# A nanobody against a polymerase beta nucleotidyltransferase domain

A tyrosine, offering both an aromatic face and a hydrogen-bonding hydroxyl, stands on a helix at this site on a polymerase beta nucleotidyltransferase domain-containing protein from Bacteroidota. The site also includes a beta strand and a stretch of loop and helix rich in hydrophobic side chains.

Target sequence: MKLTLEQIDQIKIFFSDKPVKKVYLFGSYARGEANENSDVDLLIDWDYSRIIGLDYVFWWEEIKELLHKDVDFVSLKYVSPLIENYVNEDKILIYEA

Starting nanobody: QVQLQESGGGLVQPGGSLRLSCAASGFSSGRFIDNWVRQAPGEGREWVSSIDNSDGSTYYADSVKGRFTIARDNVKNTLYLLMDSLKSDDTAVYYCARRDFDVDGTGKETMSWGQGTQVTVSS

The two are predicted to dock like this:
């Protein structure tokens, strides 16, 4: 199972007013191996030159409601090299500021 | 999983000072941002200040710049908010929150919250 074009468009619109440089999809949805209970895994390159505030938790709750799925955020700045290798094998760019 | 507990709230006169503490216990990767957030009666939550543990960078909302100072004592694993020149508008419940970027080696982020501490500024 993959995300629909509509769901991808919802993600693009959602991040368009957030302090991000790029957002990638990775994991089972990126590989086409997801089921309806699978988490949506997003790798986020945050724009730390803009104000970083509280709203991250609210954004996380909002995108879960928008997609009707569990969503995991992974921040590119803090990911370890071993995990980065696994993410780089399947990541798909879905938003660029 | 990190557990957070605030203390140091109370009643203070306008122009006064107060120091809030947030003690952290439990495991953390060392890669986190600690935050102070406040909620006034009948209002939404307002971000106050953040400190990035990885590089020591600090950030403040415009409403508190020059009056509040965020600091961390890594030996005691304690976050502080030093509040000076307090105004009635600073009356709120103050929460500490930690955004932890990699609690279990998978890269998955978590957010942990304290229970809050009341600050009341009244003449």
């Amino acid at each position: 199972m993959k995300l629909t074009l509509e769901q991808i468009d919802q993600i693009k619109i959602f991040f368009s007013d957030k302090p991000v440089k790029k957002v990638y999809l990775f994991g089972s949805y990126a590989r086409g191996e997801a089921n309806e209970n699978s988490d949506v895994d997003l790798l986020i390159d945050w724009d730390y030159s803009r104000i970083i505030g509280l709203d991250y938790v609210f954004w996380w709750e909002e995108i879960k409601e928008l997609l009707h799925k569990d969503v995991d955020f992974v921040s590119l700045k803090y990911v370890s090299p071993l995990i980065e290798n696994y993410v780089n094998e399947d990541k798909i760019l879905i938003y660029e500021a | 999983q990190v557990q957070l507990q605030e203390s140091g709230g109370g009643l203070v006169q306008p122009g006064g000072s107060l120091r809030l503490s947030c003690a952290a216990s439990g495991f953390s990767s060392g890669r986190f941002i600690d935050n102070w957030v406040r909620q006034a009666p009948g209002e939404g939550r307002e971000w106050v200040s953040s400190i990035d543990n990885s590089d020591g960078s600090t950030y403040y909302a415009d409403s508190v710049k020059g009056r509040f100072t965020i600091a961390r004592d890594n030996v005691k694993n304690t976050l502080y908010l030093l509040m000076d020149s307090l105004k009635s508008d600073d009356t709120a419940v103050y929460y500490c929150a930690r955004r932890d970027f990699d609690v279990d080696g998978t890269g998955k982020e978590t957010m942990s919250w304290g229970q809050g501490t009341q600050v009341t500024v009244s003449s």

The tyrosine is target Y78, initially contacted by binder R31, D52 and F101. Binder K108 and E109, in CDR3, meet the target strand from D72 to S75, while M111 and several framework residues cover the target's hydrophobic patch around L54, V57 and F58. Numbering is sequential along each chain and follows no antibody scheme.

All structures here are computed, and every effect on binding is estimated from those models rather than measured. Each variant makes substitutions in the baseline, the best binder so far.

## The hydrophobic patch and the tyrosine

What happens with D52→W + T106→V + M111→F, in CDR2 and CDR3? Predicted binding is reduced, and the starting design remains the baseline. There, D52 hydrogen-bonds to target Y78, T106 grazes target I83 and M111 rests on target V57. The variant cannot be placed reliably, so crowding by the new aromatic rings is only a possibility.

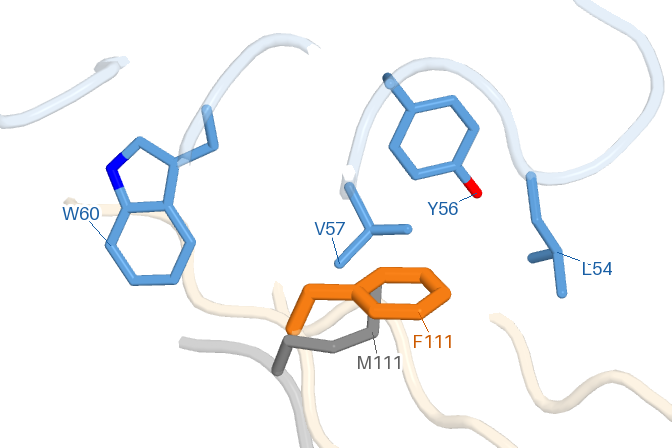
M111→F beside target L54, Y56, V57 and W60, with the old side chain gray, the new one orange and target residues blue. Each close-up shows one of several predicted models, with close polar atoms joined by dashes; some don't hold up in repeat predictions, and the text doesn't count them.

How does R99→E + T106→V + G107→V, all in CDR3, fare? It ranks lower and is dropped. R99 originally lies against target Y56 and hydrogen-bonds to target S75, while T106 and G107 make only glancing contacts. Charge reversal or the added branched side chains could be responsible, but no dependable pose emerges to distinguish them.

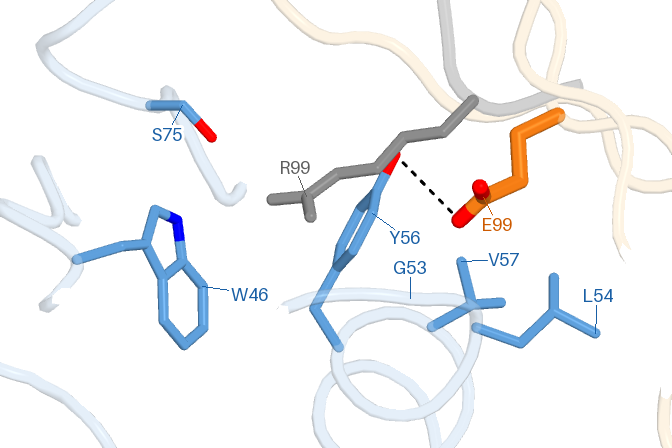
R99→E among target W46, L54, Y56, V57 and S75.

What does F32→Y + N35→I do in CDR1? The modelled interface improves, and this becomes the baseline. Neither position contacts the target steadily before or after, but the pose shifts. Binder Y59 reaches target I52, and binder G107 forms a backbone hydrogen bond with target S75. Hydrogen bonds from R31 and D52 to target Y78, and from R99 to target S75, disappear, and R31 nears the like-charged target K77. The benefit appears indirect and cannot be assigned to either substitution.

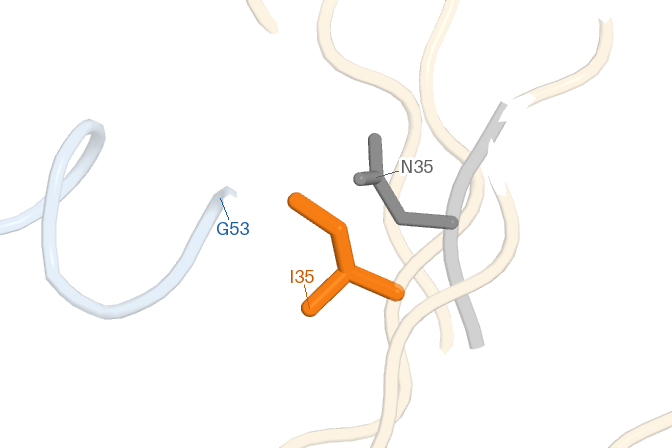
N35→I near target G53.

What follows from S50→G + F101→T, in CDR2 and CDR3? Predicted affinity rises, and both are kept. T101 still leans on target Y78, so that contact needs no ring. Position 50 trades a faint contact with target I52 for one with L54. Binder I35 and Y59 now pack against target L54, and W47 hydrogen-bonds to target D55, although Y59 leaves target I52 and W113 leaves target V57. Smaller side chains may let the binder settle around the exposed leucine.

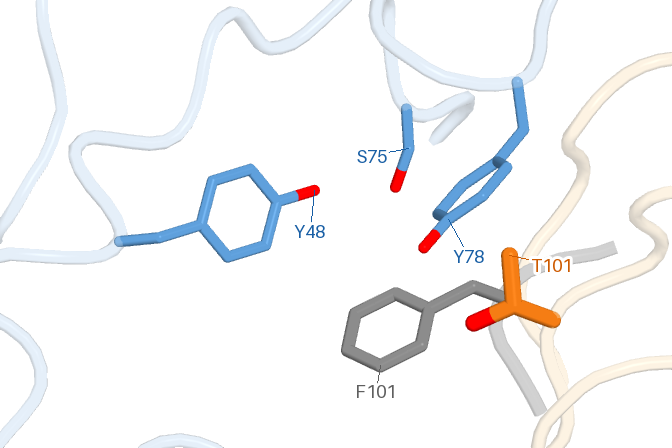
F101→T with target Y48, S75 and Y78.

## CDR3 along the strand and its aromatic neighbors

How does the conservative pair R99→K + T106→S compare? It ranks higher and becomes the baseline. K99 lies against target Y56 and W60, as arginine does by this stage, and S106 exchanges threonine's packing on target I83 for light contacts in that area. Lysine's slim, flexible chain may suit the aromatic rings, but the contacts offer no clear explanation.

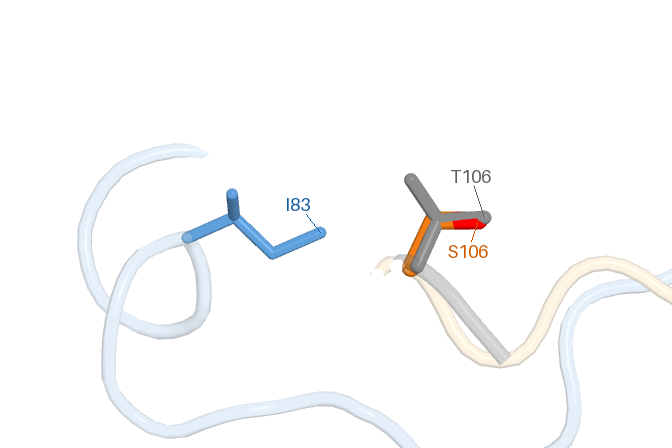
T106→S beside target I83.

What is the effect of K99→I + E109→Q? Predicted affinity falls sharply, and the baseline stands. I99 contacts target Y56 and V57 but misses W60. Q109 keeps the backbone bond to target F73, yet loses glutamate's hydrogen bonds to target W46 and W60 and its packing on S75. CDR3 also loses contacts at target Y78 and S80, suggesting that replacing these charged residues unsettles much of the loop.

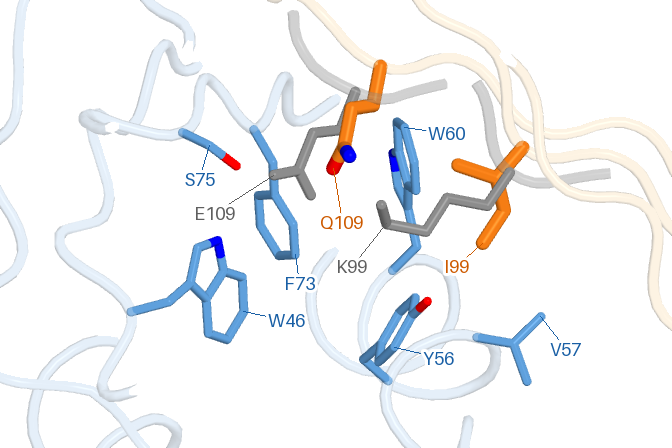
K99→I and E109→Q among target W46, Y56, V57, W60, F73 and S75.

Where does S54→G + D104→G + G105→A leave the design? Predicted binding is improved, and all three carry forward. Binder position 54, in CDR2, has no stable contact either way. G104 gains a backbone hydrogen bond to target Y78, where aspartate only brushed target S80. A105 retains the backbone pairing with S80, though another bond to that serine goes, as does one from binder R31 to target Y78. The revised turn may fit the target backbone better.

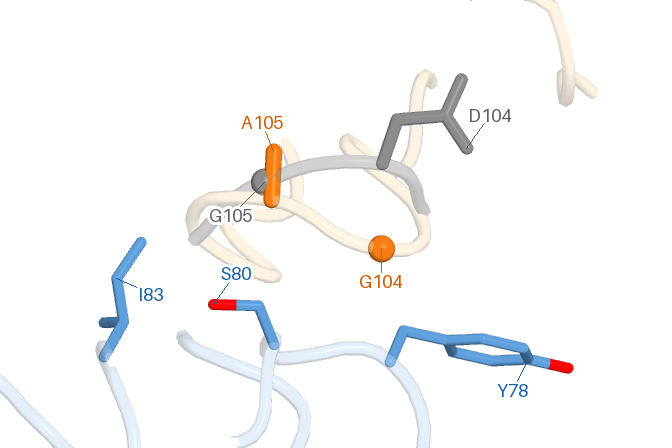
D104→G and G105→A beside target Y78, S80 and I83.

What comes of Y59→T + G107→R, in CDR2 and CDR3? The modelled interface deteriorates badly, so neither is kept. T59 still reaches target L54, but R107 loses glycine's backbone bond to target S75 and merely skims V74. Bonds from binder G104, A105 and E109 vanish too. A long side chain probably does not fit where the backbones approach so closely.

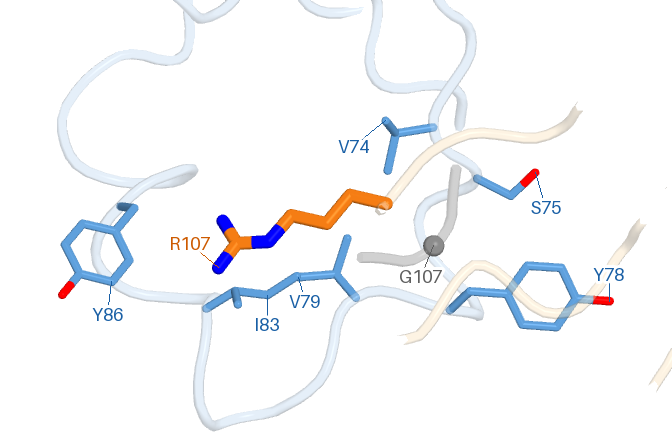
G107→R among target V74, S75, Y78, V79, I83 and Y86.

How does A97→I + M111→L, at the ends of CDR3, turn out? Predicted binding is essentially unchanged, and the baseline stays. I97 packs more fully on target V57 than alanine does, and L111 preserves methionine's contacts with target V57 and W60. Framework W113, however, loses target V57 and F58, so one hydrophobic contact may simply displace another.

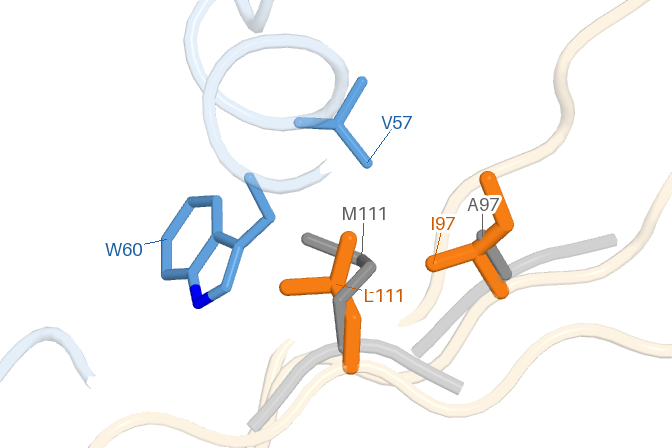
A97→I and M111→L with target V57 and W60.

What happens on restoring earlier residues with K99→R + A105→G? The variant ranks far lower and is discarded. R99 keeps target Y56 but loses W60, and G105 lacks alanine's backbone bond to target S80. Binder E109 also loses contacts with target W60 and S75. Glycine made the S80 bond in an earlier baseline, so its behavior seems to depend on the surrounding loop.

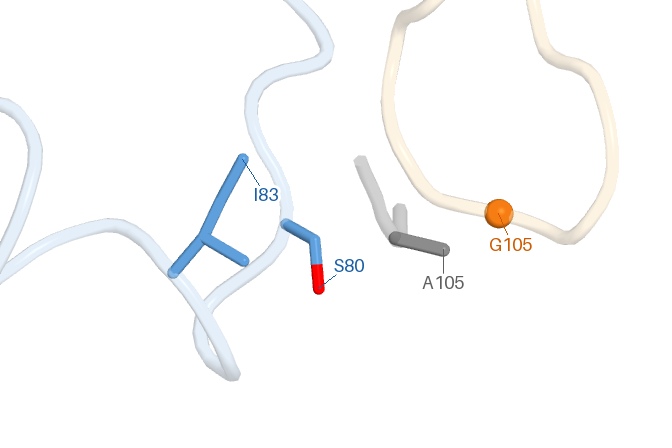
A105→G near target S80 and I83.

And K99→R + V103→F? This pair is predicted to destabilize the complex greatly and is set aside. F103 rests on target Y78 as valine does, while R99 again loses target W60, and E109 again loses contacts with target W60 and S75. The repeated pattern points toward arginine, whose broad charged tip may fit poorly here, although neither variant tests it alone.

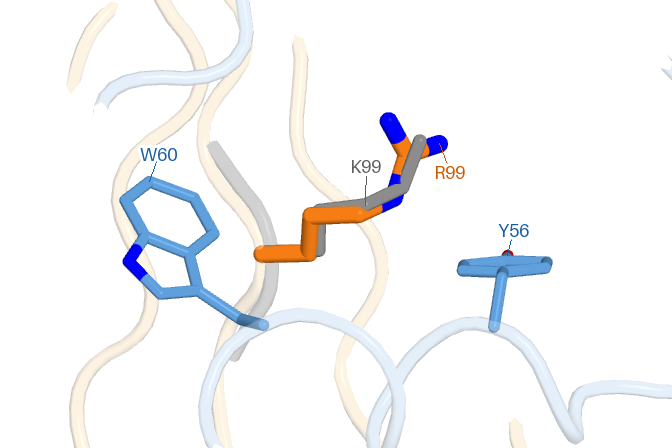
K99→R beside target Y56 and W60.

What does A97→V + S106→T do? Predicted affinity holds about level, leaving the baseline in place. V97 and T106 turn light touches into packing on target V57 and I83, respectively. Meanwhile binder W113 leaves V57, and E109 loses its hydrogen bond to target W46. The gains and losses plausibly cancel.

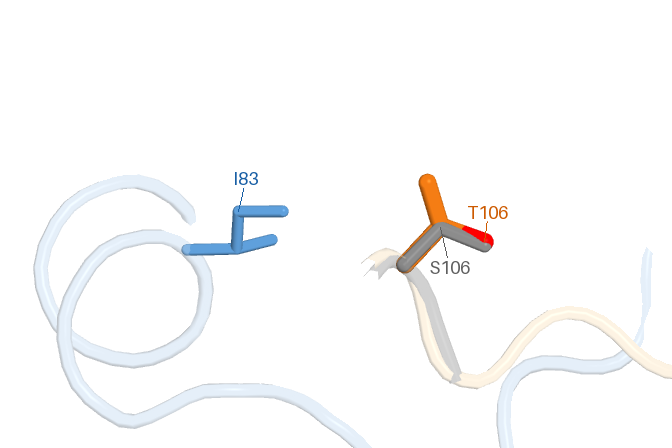
S106→T next to target I83.

How does K99→H + G104→A + A105→M compare? Predicted binding is greatly reduced, and none is retained. H99 keeps lysine's contacts with target Y56 and W60 and adds a hydrogen bond to Y56. However, A104 and M105 lose the backbone bonds to target Y78 and S80, and G107 loses its bond to target S75. E109 gives up bonds to target W46 and W60 for contacts at S75 and Y78. Added bulk in the turn may pull the loop out of alignment.

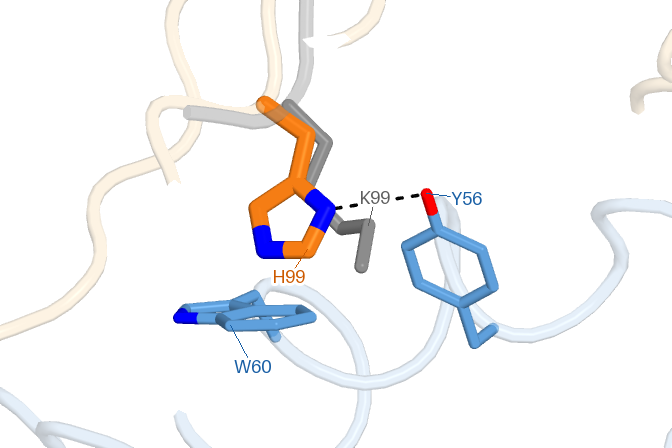
K99→H with target Y56 and W60.

## CDR1 and the CDR3 loop

What results from I33→L + G107→D? The variant ranks far below the baseline and is dropped. In the baseline, I33 of CDR1 grazes target L54 and Y56, and G107 bonds to the backbone of target S75. The new pose is too uncertain to read. Still, valine, arginine and aspartate at 107 all occur in lower-ranked variants, consistent with a need for glycine's small size.

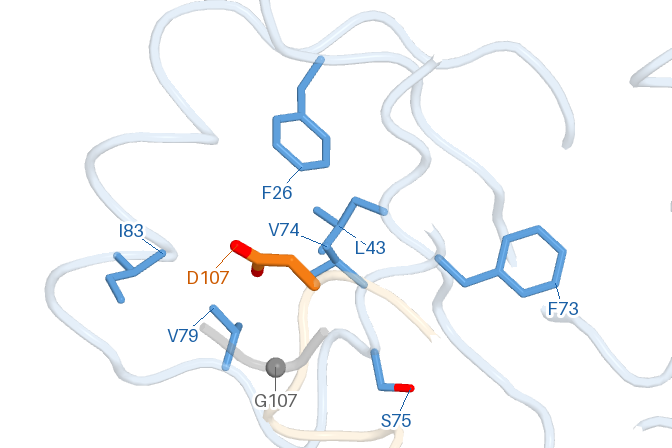
G107→D, with the variant overlaid on the earlier design's pose, among target F73, V74, S75, V79 and I83.

How does K99→T + V103→Y fare? Predicted affinity falls steeply, so the baseline holds. Y103 maintains valine's contact with target Y78, but T99 scarcely reaches target Y56 and misses W60. Binder G104, A105 and E109 lose their bonds to target Y78, S80 and W46, respectively. Threonine may be too short to stand in for lysine.

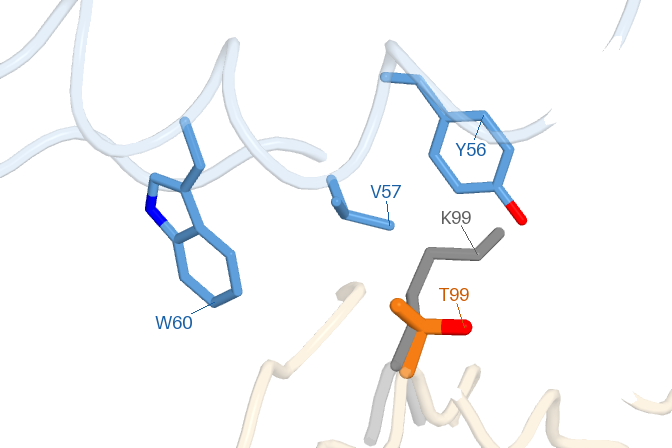
K99→T near target Y56, V57 and W60.

What about V103→E + S106→I? The modelled interface deteriorates markedly, and both are discarded. E103 still lies against target Y78, and I106 packs on target I83, which serine only brushes, so the contacts do not explain the result. A charge against the aromatic ring or excess bulk at 106 could be costly.

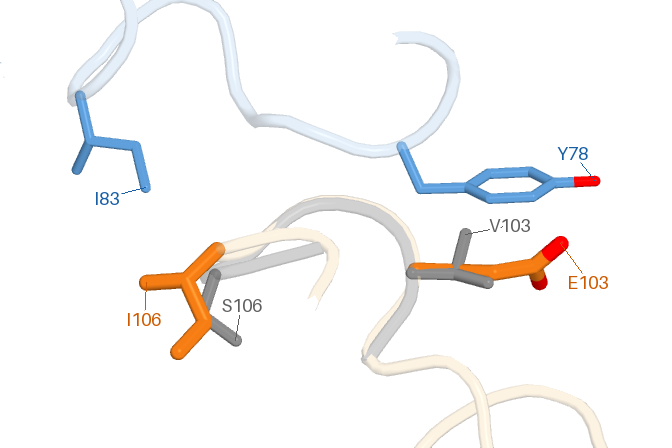
V103→E and S106→I with target Y78 and I83.

Where does K99→I + G104→D rank? It ranks lower and is not kept. D104 preserves the backbone bond to target Y78, which therefore does not require glycine. I99 again swaps target W60 for V57, while E109 loses contacts with target W60 and S75, and W113 leaves target F58. The fall is milder than with K99→I + E109→Q, hinting that the glutamate matters, though the baselines differ.

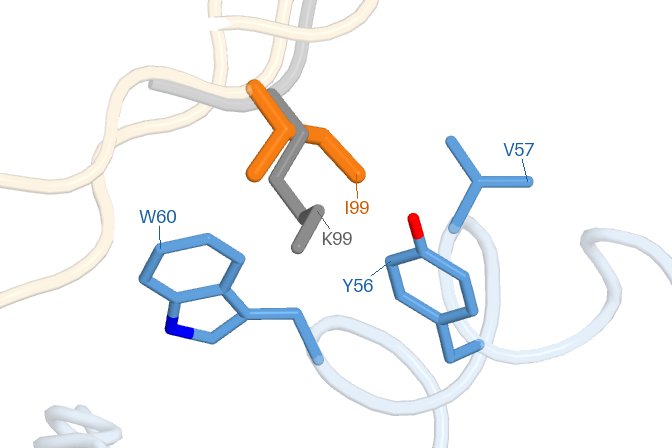
K99→I beside target Y56, V57 and W60.

What is the effect of G30→D + I33→V in CDR1? The pair is predicted to stabilize the complex and joins the baseline. Position 30 makes no lasting contact either way, and V33 grazes target L54 and Y56 as isoleucine does. Binder I35 and M111 gain packing on target Y56, while W47 loses packing on target F58 and E109 on target W60. The benefit may come from a small rearrangement around the hydrophobic patch.

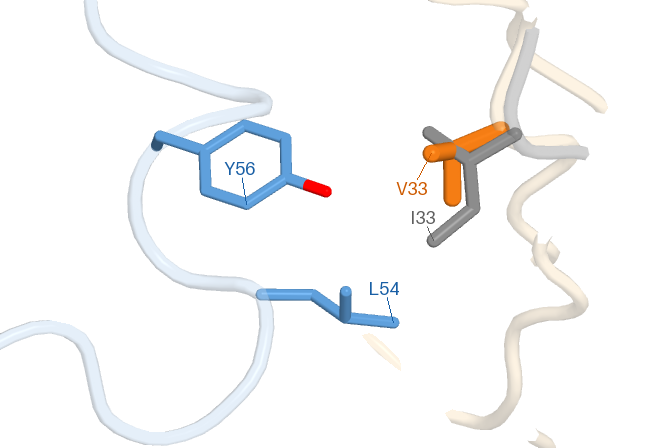
I33→V near target L54 and Y56.

## The whole interface

This baseline is the best design overall. It ranks far above the start, and its interface is predicted with confidence. It carries G30→D + F32→Y + I33→V + N35→I + S50→G + S54→G + R99→K + F101→T + D104→G + G105→A + T106→S.

Final sequence: QVQLQESGGGLVQPGGSLRLSCAASGFSSDRYVDIWVRQAPGEGREWVSGIDNGDGSTYYADSVKGRFTIARDNVKNTLYLLMDSLKSDDTAVYYCARKDTDVGASGKETMSWGQGTQVTVSS

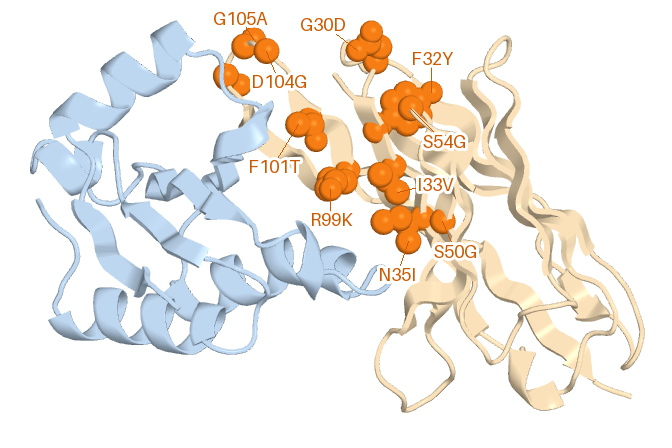
The final complex, with the target pale blue, the binder pale orange and side chains that differ from the start as orange spheres.

The predictions favor a binder that covers target L54, Y56, V57 and F58 with nonpolar and aromatic side chains, here I35, V37, W47, Y59, M111 and W113. Extra bulk at binder position 97 brings no evident gain. Positive charges complement the acidic residues, with binder R45 and K108 forming salt bridges to target E61 and D72.

In CDR3, the models favor lysine at 99 against target Y56 and W60, and glutamate at 109 bonding to target W46. Modest side chains, T101 and V103, suffice against target Y78. Small residues from 104 to 107, especially glycine at 107, appear to let the binder backbone pair with target S75, Y78 and S80.

Because substitutions come in groups, these preferences remain inferences. The predictions weigh against replacing binder K99 or G107, removing the charge of E109, or putting bulky residues into the CDR3 turn.